Client: A tryptophan near the target's C-terminus stands out in this site. What are we starting with?

Consultant: The target is a YbgC/FadM family acyl-CoA thioesterase from Eubacteriales, and the binder is a nanobody. All structures and effects here come from computation, not from experiment.

Client: The target sequence is: MSNELSEKDFKEAISHNILTGESIKPYIRQAMYYETDQMAIIHHSNYIRWFEESRIDFLEQIGLGYDTLEAKGILIPVLGVTCEYKSSVKFNEKVLILPKIIIFNGIKLTIQYKVLDADSLSLKASGESGHCFVNKDFKPINMKKNYREVYDTLYSWVN

The starting nanobody is: EVQLVESGGGLVQPGGSLRLSCAASGRTSSVVVKGWYRQAPGKGRELVAGIRGPVGNTGYADSVKGRFTISRDNAKNTLYLQMNSLRPEDTAVYYCAFAEFFIPFSDSRLYDYWGQGTLVTVSS

Folding the sequences together gives this model.
Amino acid sequence: MSNELSEKDFKEAISHNILTGESIKPYIRQAMYYETDQMAIIHHSNYIRWFEESRIDFLEQIGLGYDTLEAKGILIPVLGVTCEYKSSVKFNEKVLILPKIIIFNGIKLTIQYKVLDADSLSLKASGESGHCFVNKDFKPINMKKNYREVYDTLYSWVN
Amino acid sequence: EVQLVESGGGLVQPGGSLRLSCAASGRTSSVVVKGWYRQAPGKGRELVAGIRGPVGNTGYADSVKGRFTISRDNAKNTLYLQMNSLRPEDTAVYYCAFAEFFIPFSDSRLYDYWGQGTLVTVSS
Repeated sequence: MSNELSEKDFKEAISHNILTGESIKPYIRQAMYYETDQMAIIHHSNYIRWFEESRIDFLEQIGLGYDTLEAKGILIPVLGVTCEYKSSVKFNEKVLILPKIIIFNGIKLTIQYKVLDADSLSLKASGESGHCFVNKDFKPINMKKNYREVYDTLYSWVN
Repeated sequence: EVQLVESGGGLVQPGGSLRLSCAASGRTSSVVVKGWYRQAPGKGRELVAGIRGPVGNTGYADSVKGRFTISRDNAKNTLYLQMNSLRPEDTAVYYCAFAEFFIPFSDSRLYDYWGQGTLVTVSS
């Protein structure tokens, strides 16, 4: 049932995404009724979940989905998240979430996010998440030495 | 704030070559995607080429693959478009555009900064 990637399939997925980087699609989602608060706007905590959705979607598109990385023994815990709110989002509005990798050195990964109204492109929120790379024993791993193909792919997307 | 100024446009014969330059100034260190667009009379803007990231991954419109090459000089904050084997249908105003976040090269709505354009005319 699960799609476990072979080493060949993994290399092919990474190569294809690098060669077709123009095909990266922005993450778009609809704001849900259960995400609203008493003021009838999206509760501020849900933006952090939206950052995660965007991060997972982006990594999947470049061949480094969380399930793929975890099958290789790579875990990516969150070290911290910040979010700044510029204007509210309401139920049924659509948002477009853009990521940007600003730090990747094999030990730390820092991603910035911009949440836009999908129609007007006005800025709704911005934020940042910090991550590190650990094995299944929660010990740091040397990505550059022991996971070179993953390292090279992530590095190719660093600002 | 980033400001973009294109140069290098002009009149050229079919089969000829031109090199466009896009000089960038301001806070260019935050930019991750750079592209060239063109707009022919009566038509919308269309992607010509894009480049992103530190390794310089590129993409091209099908109509220019093999003839046009996008490149950059980060030390000079300049983006280039080498245009070879020019055809009358390449006649357009050419624009450079920069974005601060990862976007598809072809989604012009998501670029943050645009130049004012430089005209390329291929006579025939």

Numbering runs sequentially along each chain, without an antibody scheme. Substitutions are in the binder, and the residues they touch are the target's. What does P104E do in the first round?

Consultant: P104, in CDR3, rests against the target's I24 and P26. Predicted affinity falls sharply, and the variant has no reliable placement. Proline's ring may both fit this spot and hold the loop in shape.

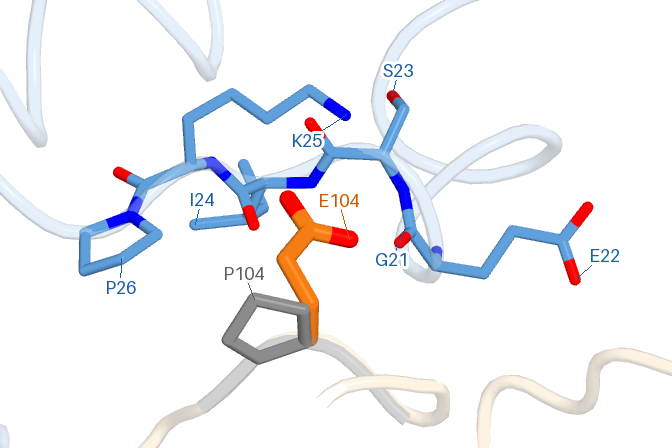
P104E laid onto the earlier pose near I24 and P26, with the old side chain gray, the new one orange and target residues blue. The close-ups each come from a single predicted structure, whose polar contacts are dashed; the text goes by what most predictions agree on, which may be fewer bonds.

Client: What about P104Q?

Consultant: It replaces the same ring beside I24 and P26. The predicted effect is strongly negative, again without a dependable pose. Glutamine is neutral, so charge alone probably does not explain the glutamate result.

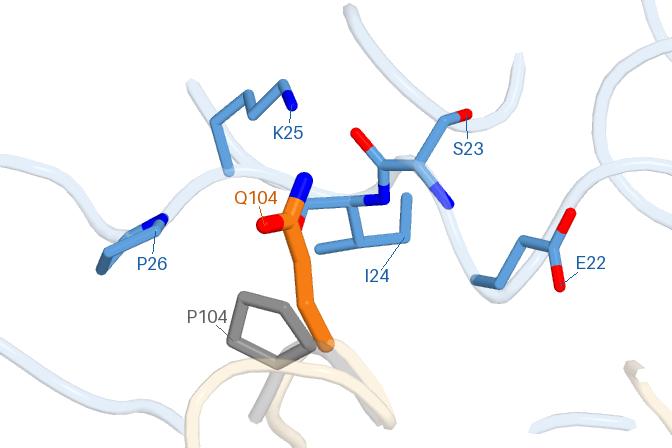
P104Q laid onto the earlier pose near I24, K25 and P26.

Client: And P54R, in CDR2?

Consultant: P54 lies against the target's Y155 and V158. Predicted affinity rises, making this the best design so far. R54 touches Y155 and S156 and forms a backbone-to-backbone hydrogen bond with S156. Removing proline frees a backbone NH and loosens the loop, which may matter more than the side chain added.

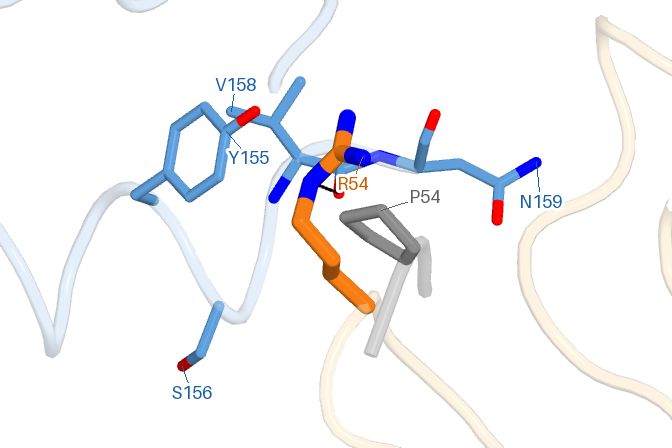
P54R beside Y155, S156 and V158.

Client: Next comes N57R.

Consultant: N57, also in CDR2, only grazes the target's N17 and I18. The predicted effect is neutral, so asparagine stays. Arginine reaches L19 and hydrogen-bonds to S156, but these contacts bring no evident gain.

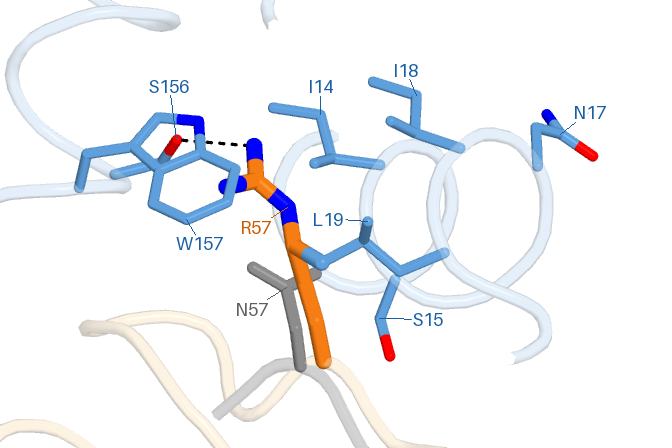
N57R with N17, I18, L19 and S156.

Client: How does R109I fare?

Consultant: R109, in CDR3, leans on the target's L121. The variant is expected to be a much weaker binder, and its position is uncertain. Isoleucine would seem a fair partner for leucine, so the contacts do not explain this.

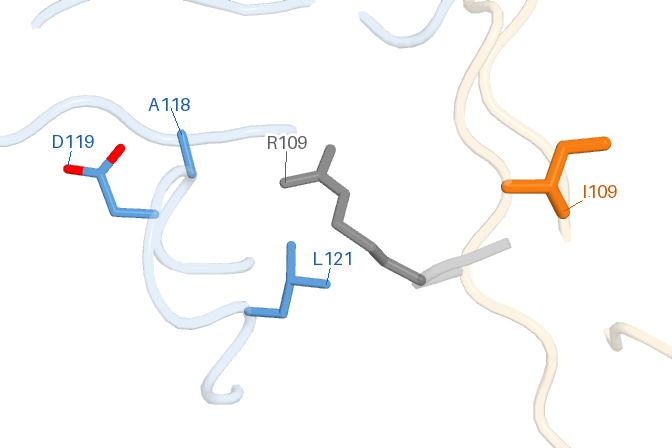
R109I laid onto the earlier pose near A118, D119 and L121.

Client: What happens with V32T, in CDR1?

Consultant: V32 touches the target's K100 and N159. Predicted affinity holds level, and valine stays. The similarly sized threonine keeps both contacts, while the binder's E100 loses its backbone hydrogen bond to K100 at no apparent cost.

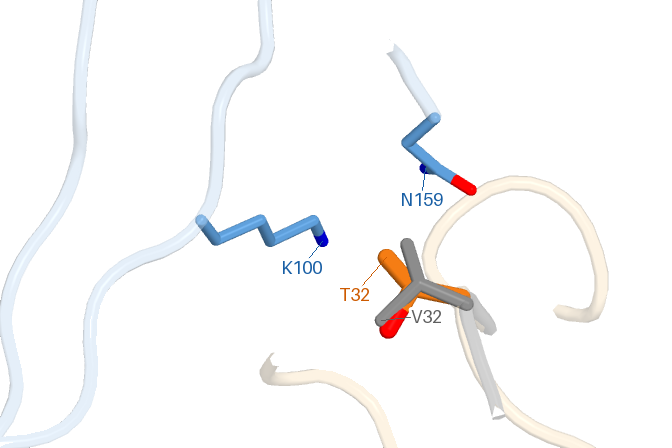
V32T beside K100 and N159.

Client: And R54K?

Consultant: R54 touches the target's Y155 and S156, with a backbone bond to the latter. Predicted affinity is about the same, so arginine remains. Lysine keeps only the Y155 contact, suggesting that neither arginine itself nor that bond fully explains the gain over proline.

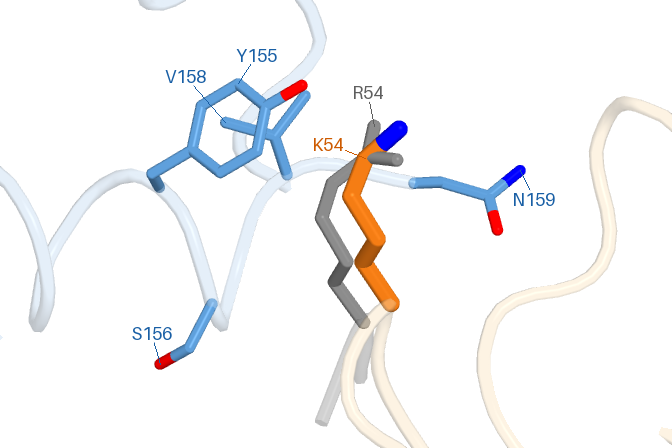
R54K beside Y155 and S156.

Client: Back in CDR3, what does F102H do?

Consultant: F102 sits against the target's F58, K100 and W157, and its backbone bonds with that of P99. The predicted effect is positive, and histidine joins the best design so far. H102 gives up K100, keeps the rest and hydrogen-bonds to the W157 backbone. The binder's R52 also gains a bond to the target's G21 backbone. A ring with polar nitrogens probably suits this mix of aromatic side chains and exposed backbone.

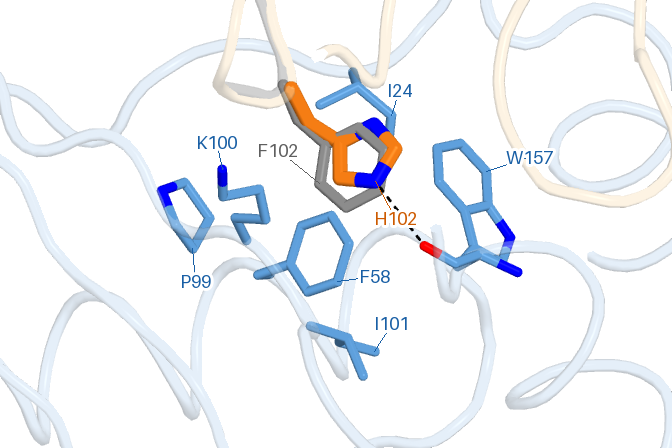
F102H among F58, P99, K100 and W157.

Client: What about V31R together with R109L?

Consultant: V31, in CDR1, has a backbone hydrogen bond to the target's N159, and R109 now just brushes A118 and L121. Predicted affinity falls steeply, with no trustworthy pose. Either substitution could be responsible, although the loss echoes R109I.

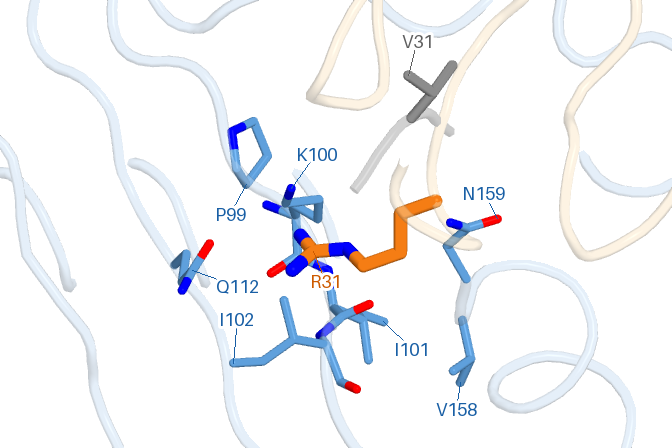
V31R laid onto the earlier pose near K100, V158 and N159.

Client: And P104I?

Consultant: P104 now rests on the target's P26 alone. The predicted effect is strongly negative, and the binder cannot be placed reliably. Hydrophobicity apparently cannot stand in for proline's shape.

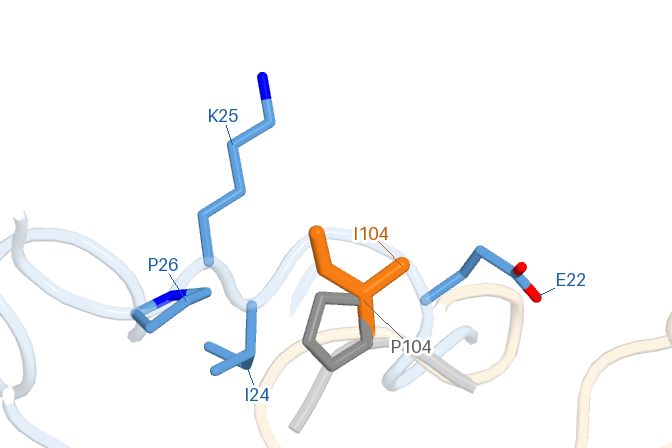
P104I laid onto the earlier pose near I24 and P26.

Client: The next round combines V55G and N57R.

Consultant: In CDR2, V55 touches the target's S156, while N57 now hydrogen-bonds to the I18 backbone. This variant is expected to be a stronger binder, and both substitutions carry forward. G55 bonds backbone to backbone with S156, R57 hydrogen-bonds to S156 and lies against W157, and the binder's R52 gains contact with the target's I24. Glycine may let the loop settle closer. N57R alone was neutral, but in an earlier design, so the credit stays with the pair.

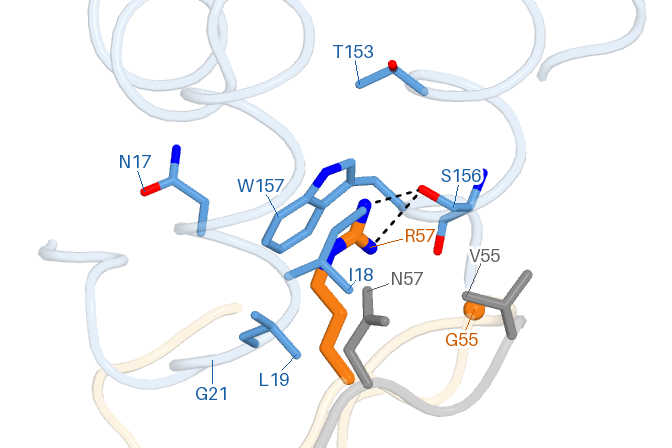
V55G and N57R near I18, S156 and W157.

Client: What of F101L with L110F, both in CDR3?

Consultant: F101 spreads across the target's L98, P99, K100, Q112, Y113 and K114, and L110 touches L121. Predicted affinity falls a long way, and no credible pose emerges. Leucine may underfill the broad patch, or phenylalanine may crowd position 110; this round cannot separate the two.

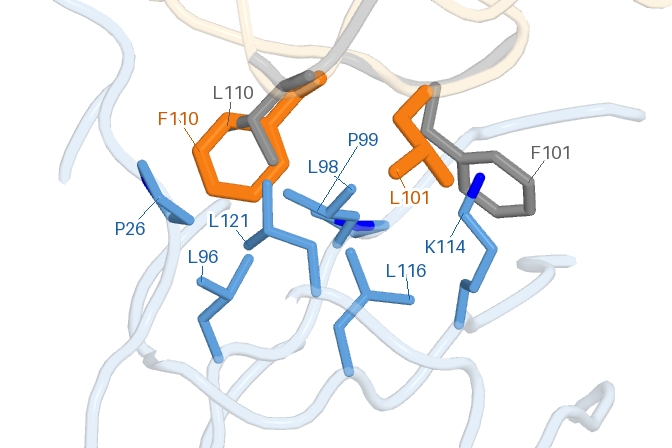
F101L and L110F laid onto the earlier pose near L98, P99, K114 and L121.

Client: And R54K with F105L?

Consultant: R54 now touches and hydrogen-bonds to the target's Y155, lies against V158, and bonds to the backbones of S156, V158 and N159. F105, in CDR3, skims E22. The predicted effect is negligible, so neither is kept. K54 retains the backbone bonds with S156 and V158, and L105 sits more fully against E22. The binder's R52 gains a salt bridge to E22, while its V32 loses contact with K100. These changes may offset each other or simply matter little.

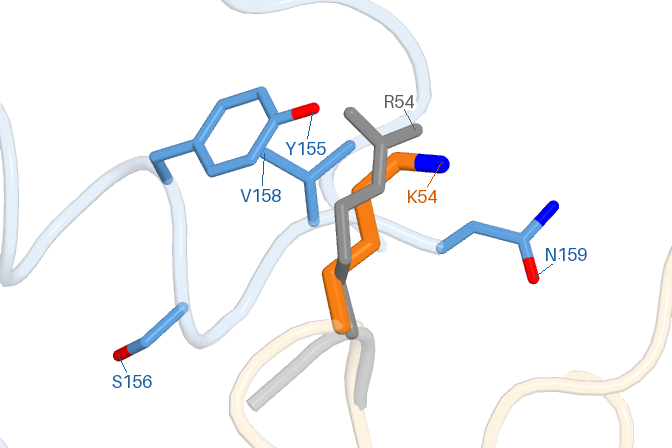
R54K beside Y155, S156, V158 and N159.

Client: How about P104L?

Consultant: P104 still rests on the target's P26. The variant is expected to be a far weaker binder. The pose shifts, leucine meets I14, E22 and K25 instead, and the binder's H102 loses its bond to the W157 backbone. That fits the idea that proline positions CDR3.

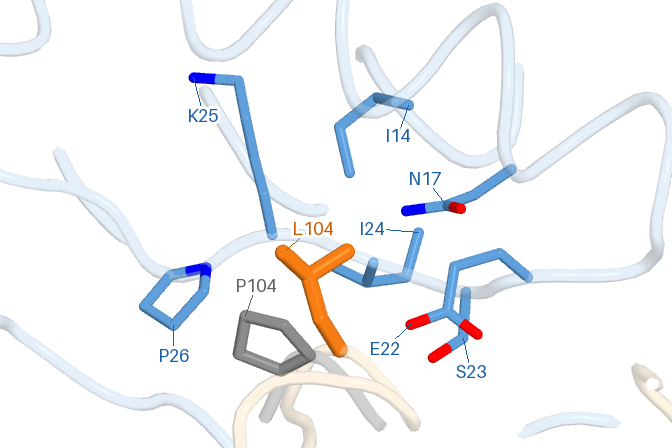
P104L with I14, E22, K25 and P26.

Client: What does V32I change?

Consultant: V32 touches the target's K100 and N159. Predicted affinity hardly moves, so valine stays. Isoleucine keeps only N159, suggesting that the K100 contact from here is dispensable.

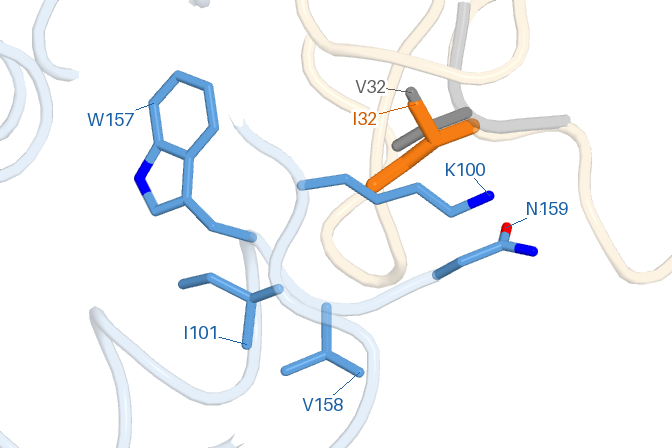
V32I beside K100 and N159.

Client: And S30G, also in CDR1?

Consultant: S30 makes a backbone hydrogen bond to the target's K100. The predicted effect is neutral, and serine remains. Glycine keeps that bond, so the side chain probably adds little.

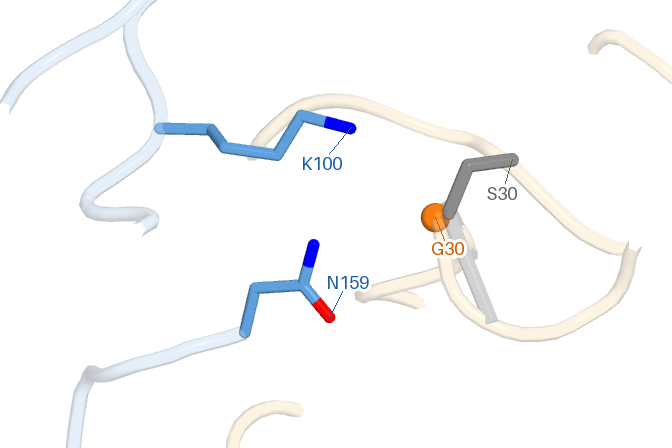
S30G near K100 and N159.

Client: What about R57K with L110F?

Consultant: R57 hydrogen-bonds to the target's S156 and lies against W157, and L110 touches L121. The predicted effect is large and negative. K57 loses both partners and only brushes I18, while F110 reaches P26, L96, L116 and L121. Losing arginine's flat, hydrogen-bonding tip could be costly, but so could the added bulk at 110. Both rounds with L110F show large losses, though neither isolates it.

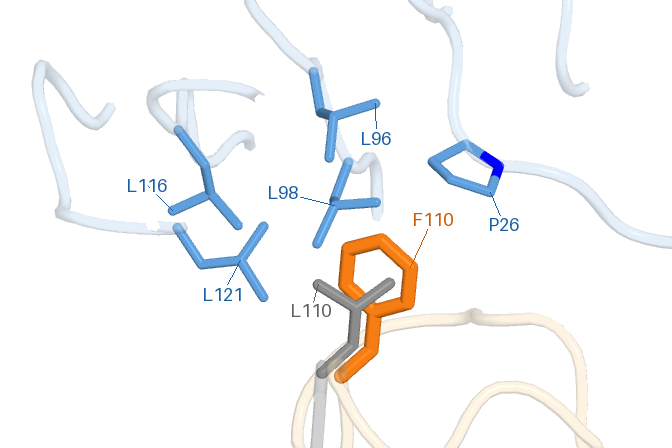
L110F among P26, L96, L116 and L121.

Client: And R54A?

Consultant: R54 engages the target's Y155, S156, V158 and N159. Predicted affinity is essentially unchanged, and arginine stays. Alanine keeps just the backbone bonds with S156 and V158, so the earlier gain probably comes from removing proline.

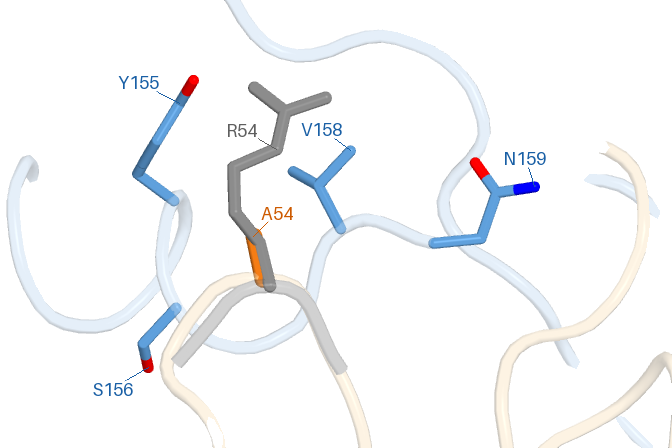
R54A beside Y155, S156, V158 and N159.

Client: Which design comes out best overall?

Consultant: The one carrying P54R, V55G, N57R and F102H. It is expected to be a much stronger binder than the start, and its interface is modelled with confidence.

Its sequence is: EVQLVESGGGLVQPGGSLRLSCAASGRTSSVVVKGWYRQAPGKGRELVAGIRGRGGRTGYADSVKGRFTISRDNAKNTLYLQMNSLRPEDTAVYYCAFAEFHIPFSDSRLYDYWGQGTLVTVSS

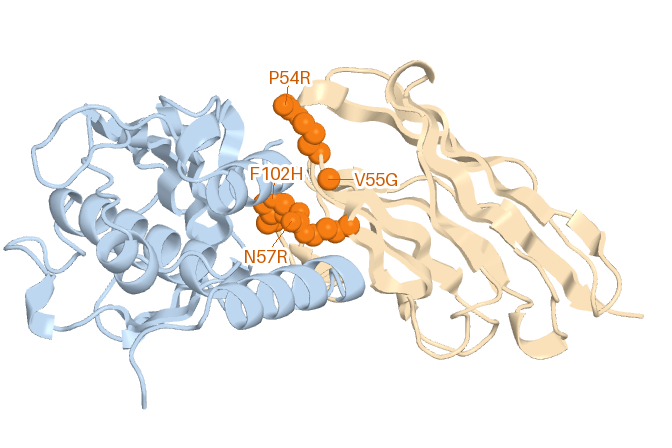
The final complex, with the target pale blue, the binder pale orange and side chains that differ from the start as orange spheres.

Client: So what does this target want from a binder?

Consultant: The predictions favor a CDR2 whose backbone pairs with the target's S156 and V158. Binder position 54 accepts arginine, lysine or alanine, with proline disfavored. Glycine at 55 and arginine at 57 are favored as a pair, beside the target's S156 and W157.

In CDR3, they favor histidine at 102, which lies against the target's F58 and W157 and also bonds to backbone. They favor keeping proline at 104 against the target's P26, since charged, polar and hydrophobic replacements all bring large predicted losses. Arginine at 109 is best kept too, and aliphatic replacements avoided. F101 on its broad patch and L110 beside the target's L121 are the safer choices, although they are varied only in paired substitutions. The binder's D112 forms a salt bridge with the target's K114, but its importance is untested. CDR1 positions 30 and 32, near the target's K100 and N159, tolerate conservative changes without predicted gain.